# Editing an antibody Fv against a bacterial YcgL domain-containing protein

Target sequence: MSQIYYLIRSRADGRYLVAHPQIATEATKKDGYLLMFREDFDALSYLNTHGADVAEQFAVESVAGSQVKSLLQRWGFVGVGIVQDPLLPKVDFLTHF

Starting antibody: VH: QVQLVQSGAEVKKPGSSVKVSCKASGGDFLYTGISWVRQAPGQGLEYLGYITPIRDTANYNEKFKGRVTITADKSTSTAYMELSSLRSEDTAVYYCARNDTGSSKNRKPRNVWGQGTMVTVSS VL: DVVMTQSPLSLPVTLGQPASISCRSSQSLLDVFIKTRLNWFQQRPGQSPRRLIYKLSKRESGVPDRFSGSGSGTDFTLKISRVEAEDVGVYYCMQDVQLPFTFGQGTKLEIK

This is the structural model for those sequences.
Amino acid sequence: MSQIYYLIRSRADGRYLVAHPQIATEATKKDGYLLMFREDFDALSYLNTHGADVAEQFAVESVAGSQVKSLLQRWGFVGVGIVQDPLLPKVDFLTHF
Amino acid sequence: QVQLVQSGAEVKKPGSSVKVSCKASGGDFLYTGISWVRQAPGQGLEYLGYITPIRDTANYNEKFKGRVTITADKSTSTAYMELSSLRSEDTAVYYCARNDTGSSKNRKPRNVWGQGTMVTVSS
Amino acid sequence: DVVMTQSPLSLPVTLGQPASISCRSSQSLLDVFIKTRLNWFQQRPGQSPRRLIYKLSKRESGVPDRFSGSGSGTDFTLKISRVEAEDVGVYYCMQDVQLPFTFGQGTKLEIK
């Protein structure tokens, strides 16, 4: 059975919310990890916790787990960033899915 | 009104453990995290860890690996921080702080601190 | 860990004059929403810390508008436009963009 995952997408430009594990002062690469949630309420909680002032600019979008690899390739994402606890700024980065 | 009330001061011997409580009143205990921070006399602030009560998951500063345990009791709206294998350099005021960043219906973040618990480690 | 470096560590100021405290981070503090997760705390003598500023420039409820935060990249500033007697204490910058959360060393503000 294909698991459903949840993503956060900008209403303004249609780009997905991404995370970068490297926060050095050198130029951050455009290669990002697709932010991903196991439940839609986790994605909503993340928006309201960390991005409350801009939450209306974003929407939660579902994706089938079987389509995630294709999405990463199409958008050029390095991998996925899984948020297990949306109240924390912790992201678990995976280079393959 | 959101409040965090901590347990009283403790005097401990090296090698023992201390467990500090932090009772929350007001606000949304389950959906707001509790942070623990300490301050040695005359020193700055140092982060110990964080717990998310609804998920019952804690995250720790690696500096304290294996010595700190953070828990929550949902029925009493109380968080606990236990520090084991105490050393004299663990003498500090221990604070809990509520990191309410909008996970409830409150759209303005509120940062609330407990009154602090002095822990003195001496032989 | 993200290192937060404050200057000055001691700041004597004449009552009614402006004060400025600098904070530098070892890494970017931008979160996934491109917001700078830089906070400022005040600790008055004998009291618990209280947050003054979050997300770079946003004032906590009840904080006077003489406090303002600003910055770009890894360099940040807390400004007090007119120092009052009640502003005596220690000021800390703090990042909450990644765990563990880290604080600067503190800046002790005193009236000279």

The site on this YcgL domain-containing protein includes a helical stretch from D42 to G51, nearby hydrophobic residues such as L17, V54 and F58, and a loop from Q84 to K90. Antibody residues are marked heavy or light and numbered sequentially along each chain; unmarked residues belong to the target.

All structures and binding outcomes here are computed predictions, not assay results. Each mutant is compared with the reference, the best design so far.

## Heavy CDR-H2 and the light-chain loops

Heavy Y50 rests against L88, and light D96 grazes P89. If the starting antibody acquires heavy Y50R + light D96E, which way does binding move?

Sharply downward, most likely, so neither edit is kept. The mutant has no reliable modelled placement on the target. A charged arginine may suit the leucine's surface poorly, but this pair cannot separate its effect from the glutamate's.

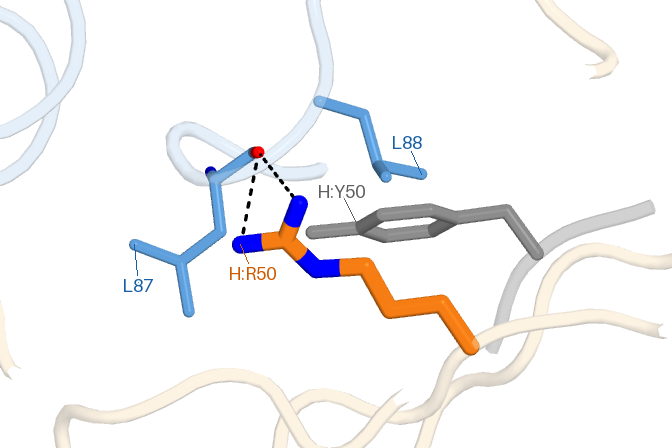
Heavy Y50R beside target L87 and L88, with the old side chain in gray, the new one in orange and target residues in blue. Throughout, dashed lines are the polar contacts of just the one model drawn; a bond that most other predictions lack is treated as absent in the text.

Heavy R55 forms a salt bridge with D42 and lies against D85 and P86, while light D31 only brushes H50. Would you expect heavy R55Y + light D31N to loosen the antibody's hold?

No, the predicted hold tightens, and this mutant becomes the reference. Heavy Y55 hydrogen-bonds to D42 and packs against D42, D85 and P86, while light N31 hydrogen-bonds to the H50 backbone. Nearby contacts are both gained and lost. Tyrosine offers a broad ring with a polar tip, and asparagine can donate a hydrogen bond where aspartate normally cannot, so either edit could be responsible.

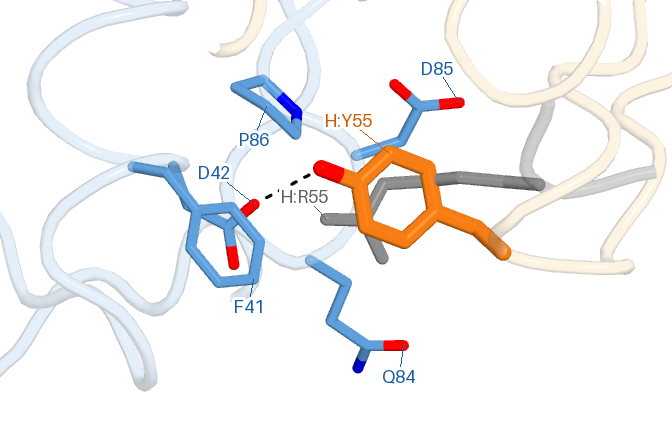
Heavy R55Y with target F41, D42, Q84, D85 and P86.

Light F33 nestles among L17, Y46, L47, H50, G51, V54 and F58. Does light F33R improve or worsen binding?

It worsens predicted binding and is dropped. The antibody sits differently on the target, with light R33 against Q84. The largely hydrophobic pocket probably cannot accommodate a charge in place of the ring.

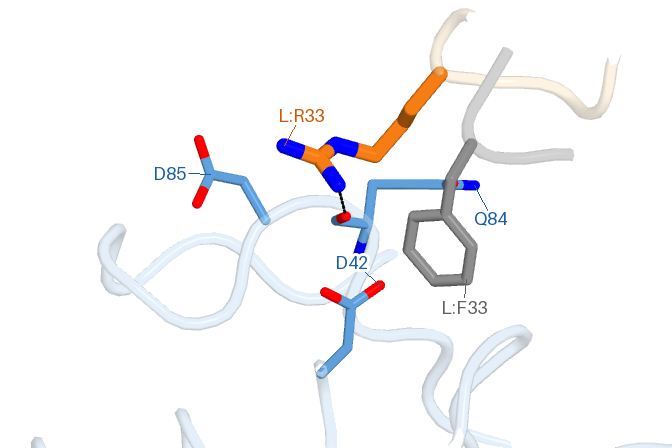
Light F33R with target D42, Q84 and D85, the old antibody laid onto the new pose.

## Heavy CDR-H1 and CDR-H3

Heavy G33 just reaches L87, and the backbone of heavy G102 hydrogen-bonds to N48. How does heavy G33R + heavy G102S stack up against the reference?

Far behind in predicted binding, so both are discarded. No dependable bound arrangement emerges. Arginine may crowd the target loop, or serine may disturb a backbone shape that glycine allows.

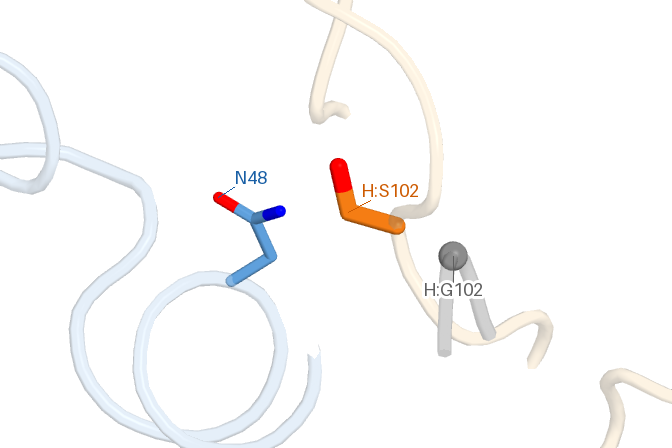
Heavy G102S beside target N48.

Heavy N106 makes no lasting contact with the target. Where would binding go if the reference acquired heavy N106S?

Probably nowhere: the prediction is about flat, and the reference stays. Serine also makes no consistent contact, suggesting that this side chain contributes little to the interface.

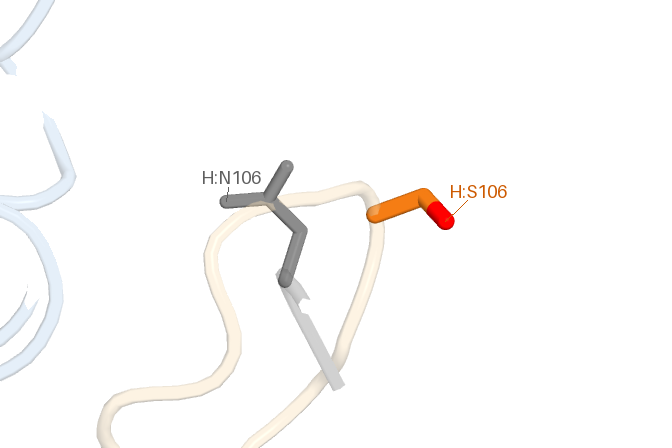
Heavy N106S, the old antibody laid onto the new pose, with no target residue close enough to draw.

Heavy G33 has no side chain and only skims L87. Would heavy G33V loosen the hold?

No, it is predicted to tighten it, and the edit joins the reference. Heavy V33 packs against L87 and L88. Heavy T52 gains packing with D85, heavy Y55 with L87 and light V32 with L35, although light R37 loses a hydrogen bond to the T49 backbone. A small hydrophobic branch plausibly fills space beside the leucines.

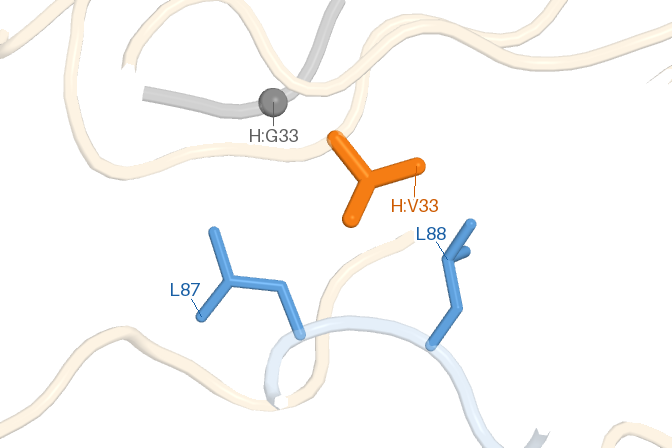
Heavy G33V beside target L87 and L88.

## Light CDR-L3 and CDR-L1

Light V97 makes glancing contact with P89. Can you tell whether light V97L improves or worsens binding?

It worsens it greatly in the prediction and is left behind. With no trustworthy complex to inspect, contacts cannot explain why so modest a substitution costs so much.

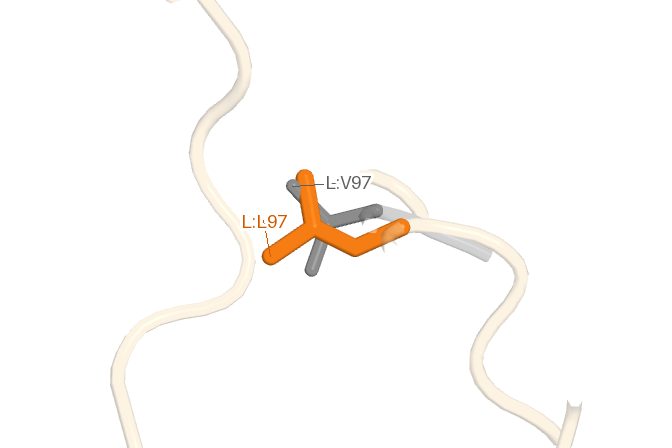
Light V97L, with no target residue near enough to show.

Light Q98 lightly touches Q22 and P89. How does light Q98Y compare with the reference?

It falls far behind in computed binding, so glutamine stays. The mutant finds no convincing placement. A rigid aromatic ring may not fit where a flexible polar side chain does.

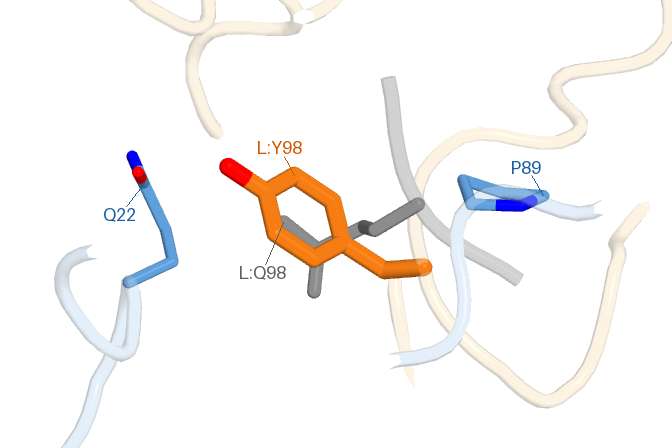
Light Q98Y with target Q22 and P89.

Light N31 hydrogen-bonds to the H50 backbone, and light K35 grazes D53 and V54. Which direction would binding take with light N31Q + light K35R?

Steeply downward, the prediction says, and neither edit is kept. The bound arrangement becomes uncertain. Both edits preserve chemical character while adding size, so geometry may matter here, though neither can be blamed alone.

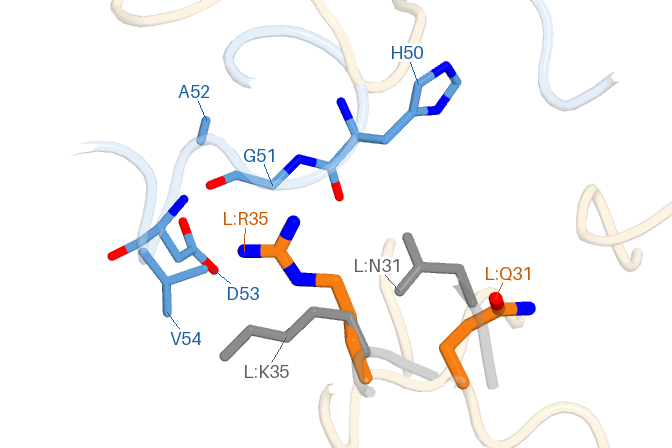
Light N31Q + light K35R near target H50, G51, D53 and V54, the mutant laid onto the earlier design's pose.

## Around target L87, L88 and P89

Heavy Y31 only brushes L87. Would you expect heavy Y31I to weaken the grip?

Yes, the modelled grip weakens greatly, and tyrosine stays. Heavy I31 has no stable target contact. Heavy V33 loses its packing with L87 and heavy N59 with L88, while light K35 gains some with V54. The tyrosine may help position its neighbors against the target loop.

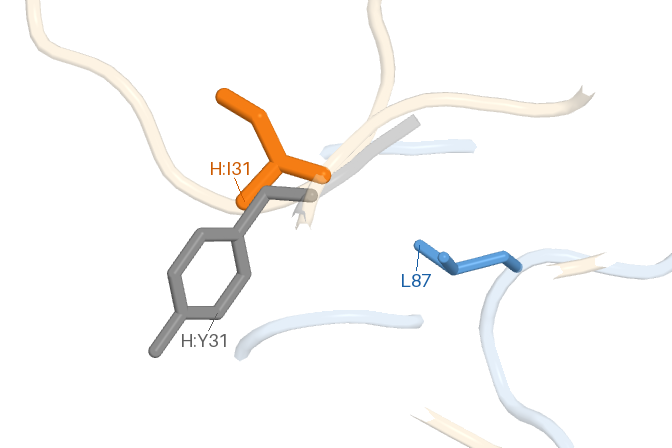
Heavy Y31I beside target L87.

Light D96 scarcely reaches P89. Does light D96W help or hurt binding?

It hurts predicted binding badly and is dropped. Light W96 packs against H50, and light R37 gains a hydrogen bond to that residue's backbone. However, the salt bridge from light K55 to D53 disappears, and heavy N59 and light L99 lose their packing with L88. The bulky ring seems to make its contact at the expense of existing ones.

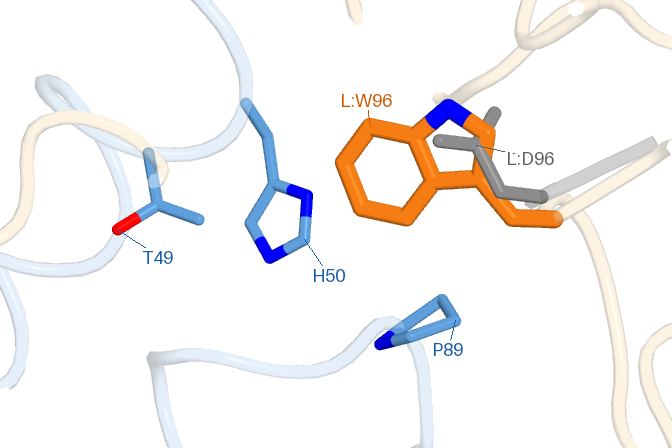
Light D96W with target T49, H50 and P89.

Heavy Y50 lies against L88. How does heavy Y50V measure up to the reference?

It comes out ahead in predicted binding and becomes the new reference. Heavy V50 still meets L88, and light L99 gains packing with P89. Yet heavy V33 no longer packs against L87 or L88, nor heavy N59 against L88. A compact hydrophobic side chain may let the target loop settle more comfortably, but the contacts alone do not explain the gain.

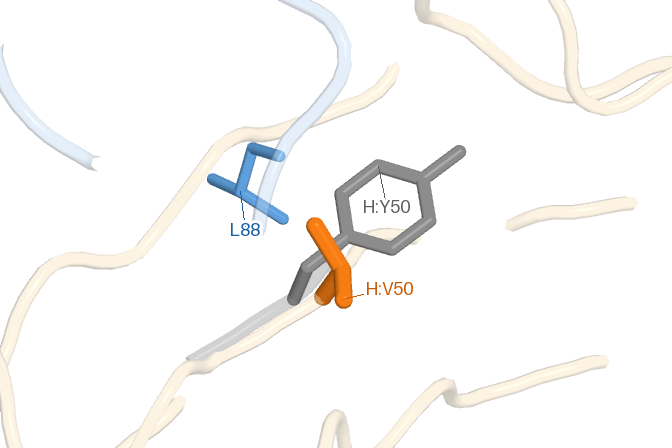
Heavy Y50V beside target L88.

Light D96 still only grazes P89. If the reference takes on light D96E alone, which way does binding move?

Far downward, most likely, so aspartate stays. Light E96 grazes P89 too, but light K55 loses its salt bridge with D53, and light L99 its packing with P89. Glutamate and tryptophan both cost that bridge, suggesting that the short aspartate supports the surrounding loops in a way that charge alone cannot. This edit may also have contributed to the earlier loss with heavy Y50R.

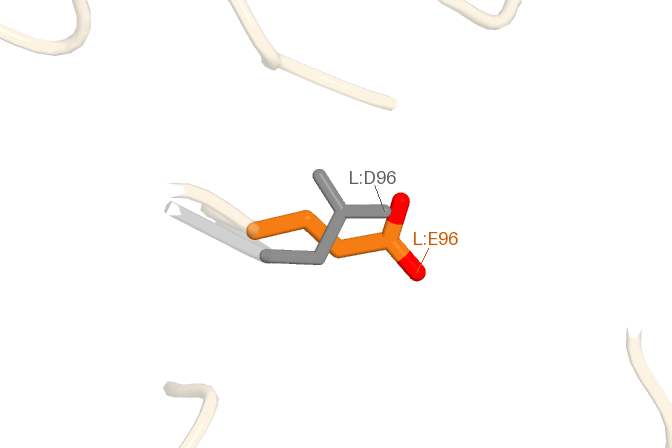
Light D96E, with no target residue within drawing distance.

## Along light CDR-L1

Light Q27 makes marginal contact with target Q22. Would light Q27T loosen the hold?

No, the predicted hold is essentially unchanged, and the reference is retained. Light T27 has no persistent target contact, so the original touch probably adds little.

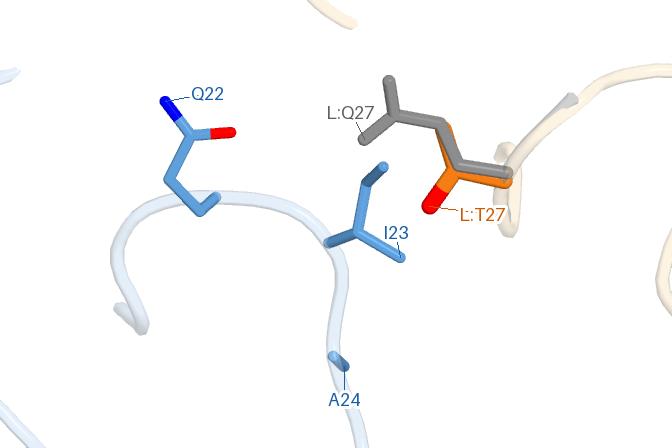
Light Q27T near target Q22, I23 and A24.

Light F33 occupies the pocket lined by L17, Y46, L47, H50, G51, V54 and F58. Does light F33Y improve or worsen binding?

It worsens computed binding severely and is not kept. Light Y33 retains packing only with L17 and F58. Light N31 loses its hydrogen bond to H50, and light V32 its packing with A19 and L35. New contacts from light I34 to H50 and G51, and from light R37 to T49, apparently do not compensate. As with arginine, the pocket seems to resist a longer, more polar side chain.

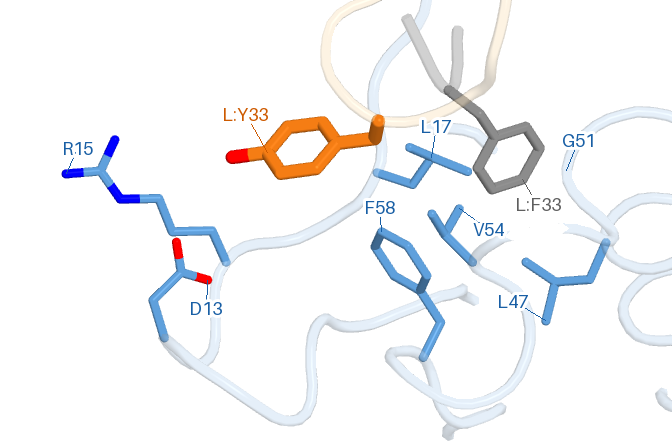
Light F33Y among target residues including L17, L47, G51, V54 and F58.

## The whole interface

The best design carries heavy G33V + heavy Y50V + heavy R55Y + light D31N. It is predicted to bind far better than the start, with a confidently modelled interface.

Its sequence: VH: QVQLVQSGAEVKKPGSSVKVSCKASGGDFLYTVISWVRQAPGQGLEYLGVITPIYDTANYNEKFKGRVTITADKSTSTAYMELSSLRSEDTAVYYCARNDTGSSKNRKPRNVWGQGTMVTVSS VL: DVVMTQSPLSLPVTLGQPASISCRSSQSLLNVFIKTRLNWFQQRPGQSPRRLIYKLSKRESGVPDRFSGSGSGTDFTLKISRVEAEDVGVYYCMQDVQLPFTFGQGTKLEIK

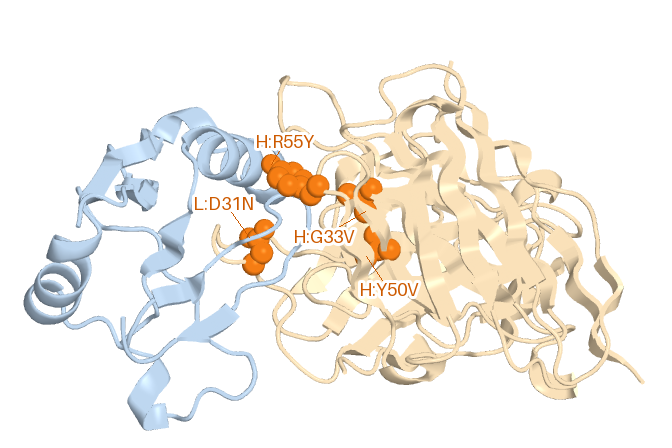
The final complex, with the target in pale blue, the antibody in pale orange and side chains that differ from the start as orange spheres.

What does this target want from a binder?

At the hydrophobic pocket, the predictions favor phenylalanine at light 33, with light V32 alongside covering L17, A19, L35 and Y46. The rim takes polar partners: light N31 bonds to the H50 backbone, and light K55 and K58 pair with D53.

Along the target loop, they favor compact hydrophobic side chains at heavy 33 and 50. Heavy T52 and T57 hydrogen-bond to D85, while light L99 and F101 cover P89. Heavy Y55 spans from D42 to the loop, though its benefit is seen only together with light N31.

The predictions disfavor charge or a hydroxyl at light 33, larger side chains at light 96 through 98, and isoleucine in place of heavy Y31. Faint contact does not make a position free to change: the edits at light 27 and heavy 106 look neutral, yet a single extra carbon at light 96 or 97 carries a large predicted cost.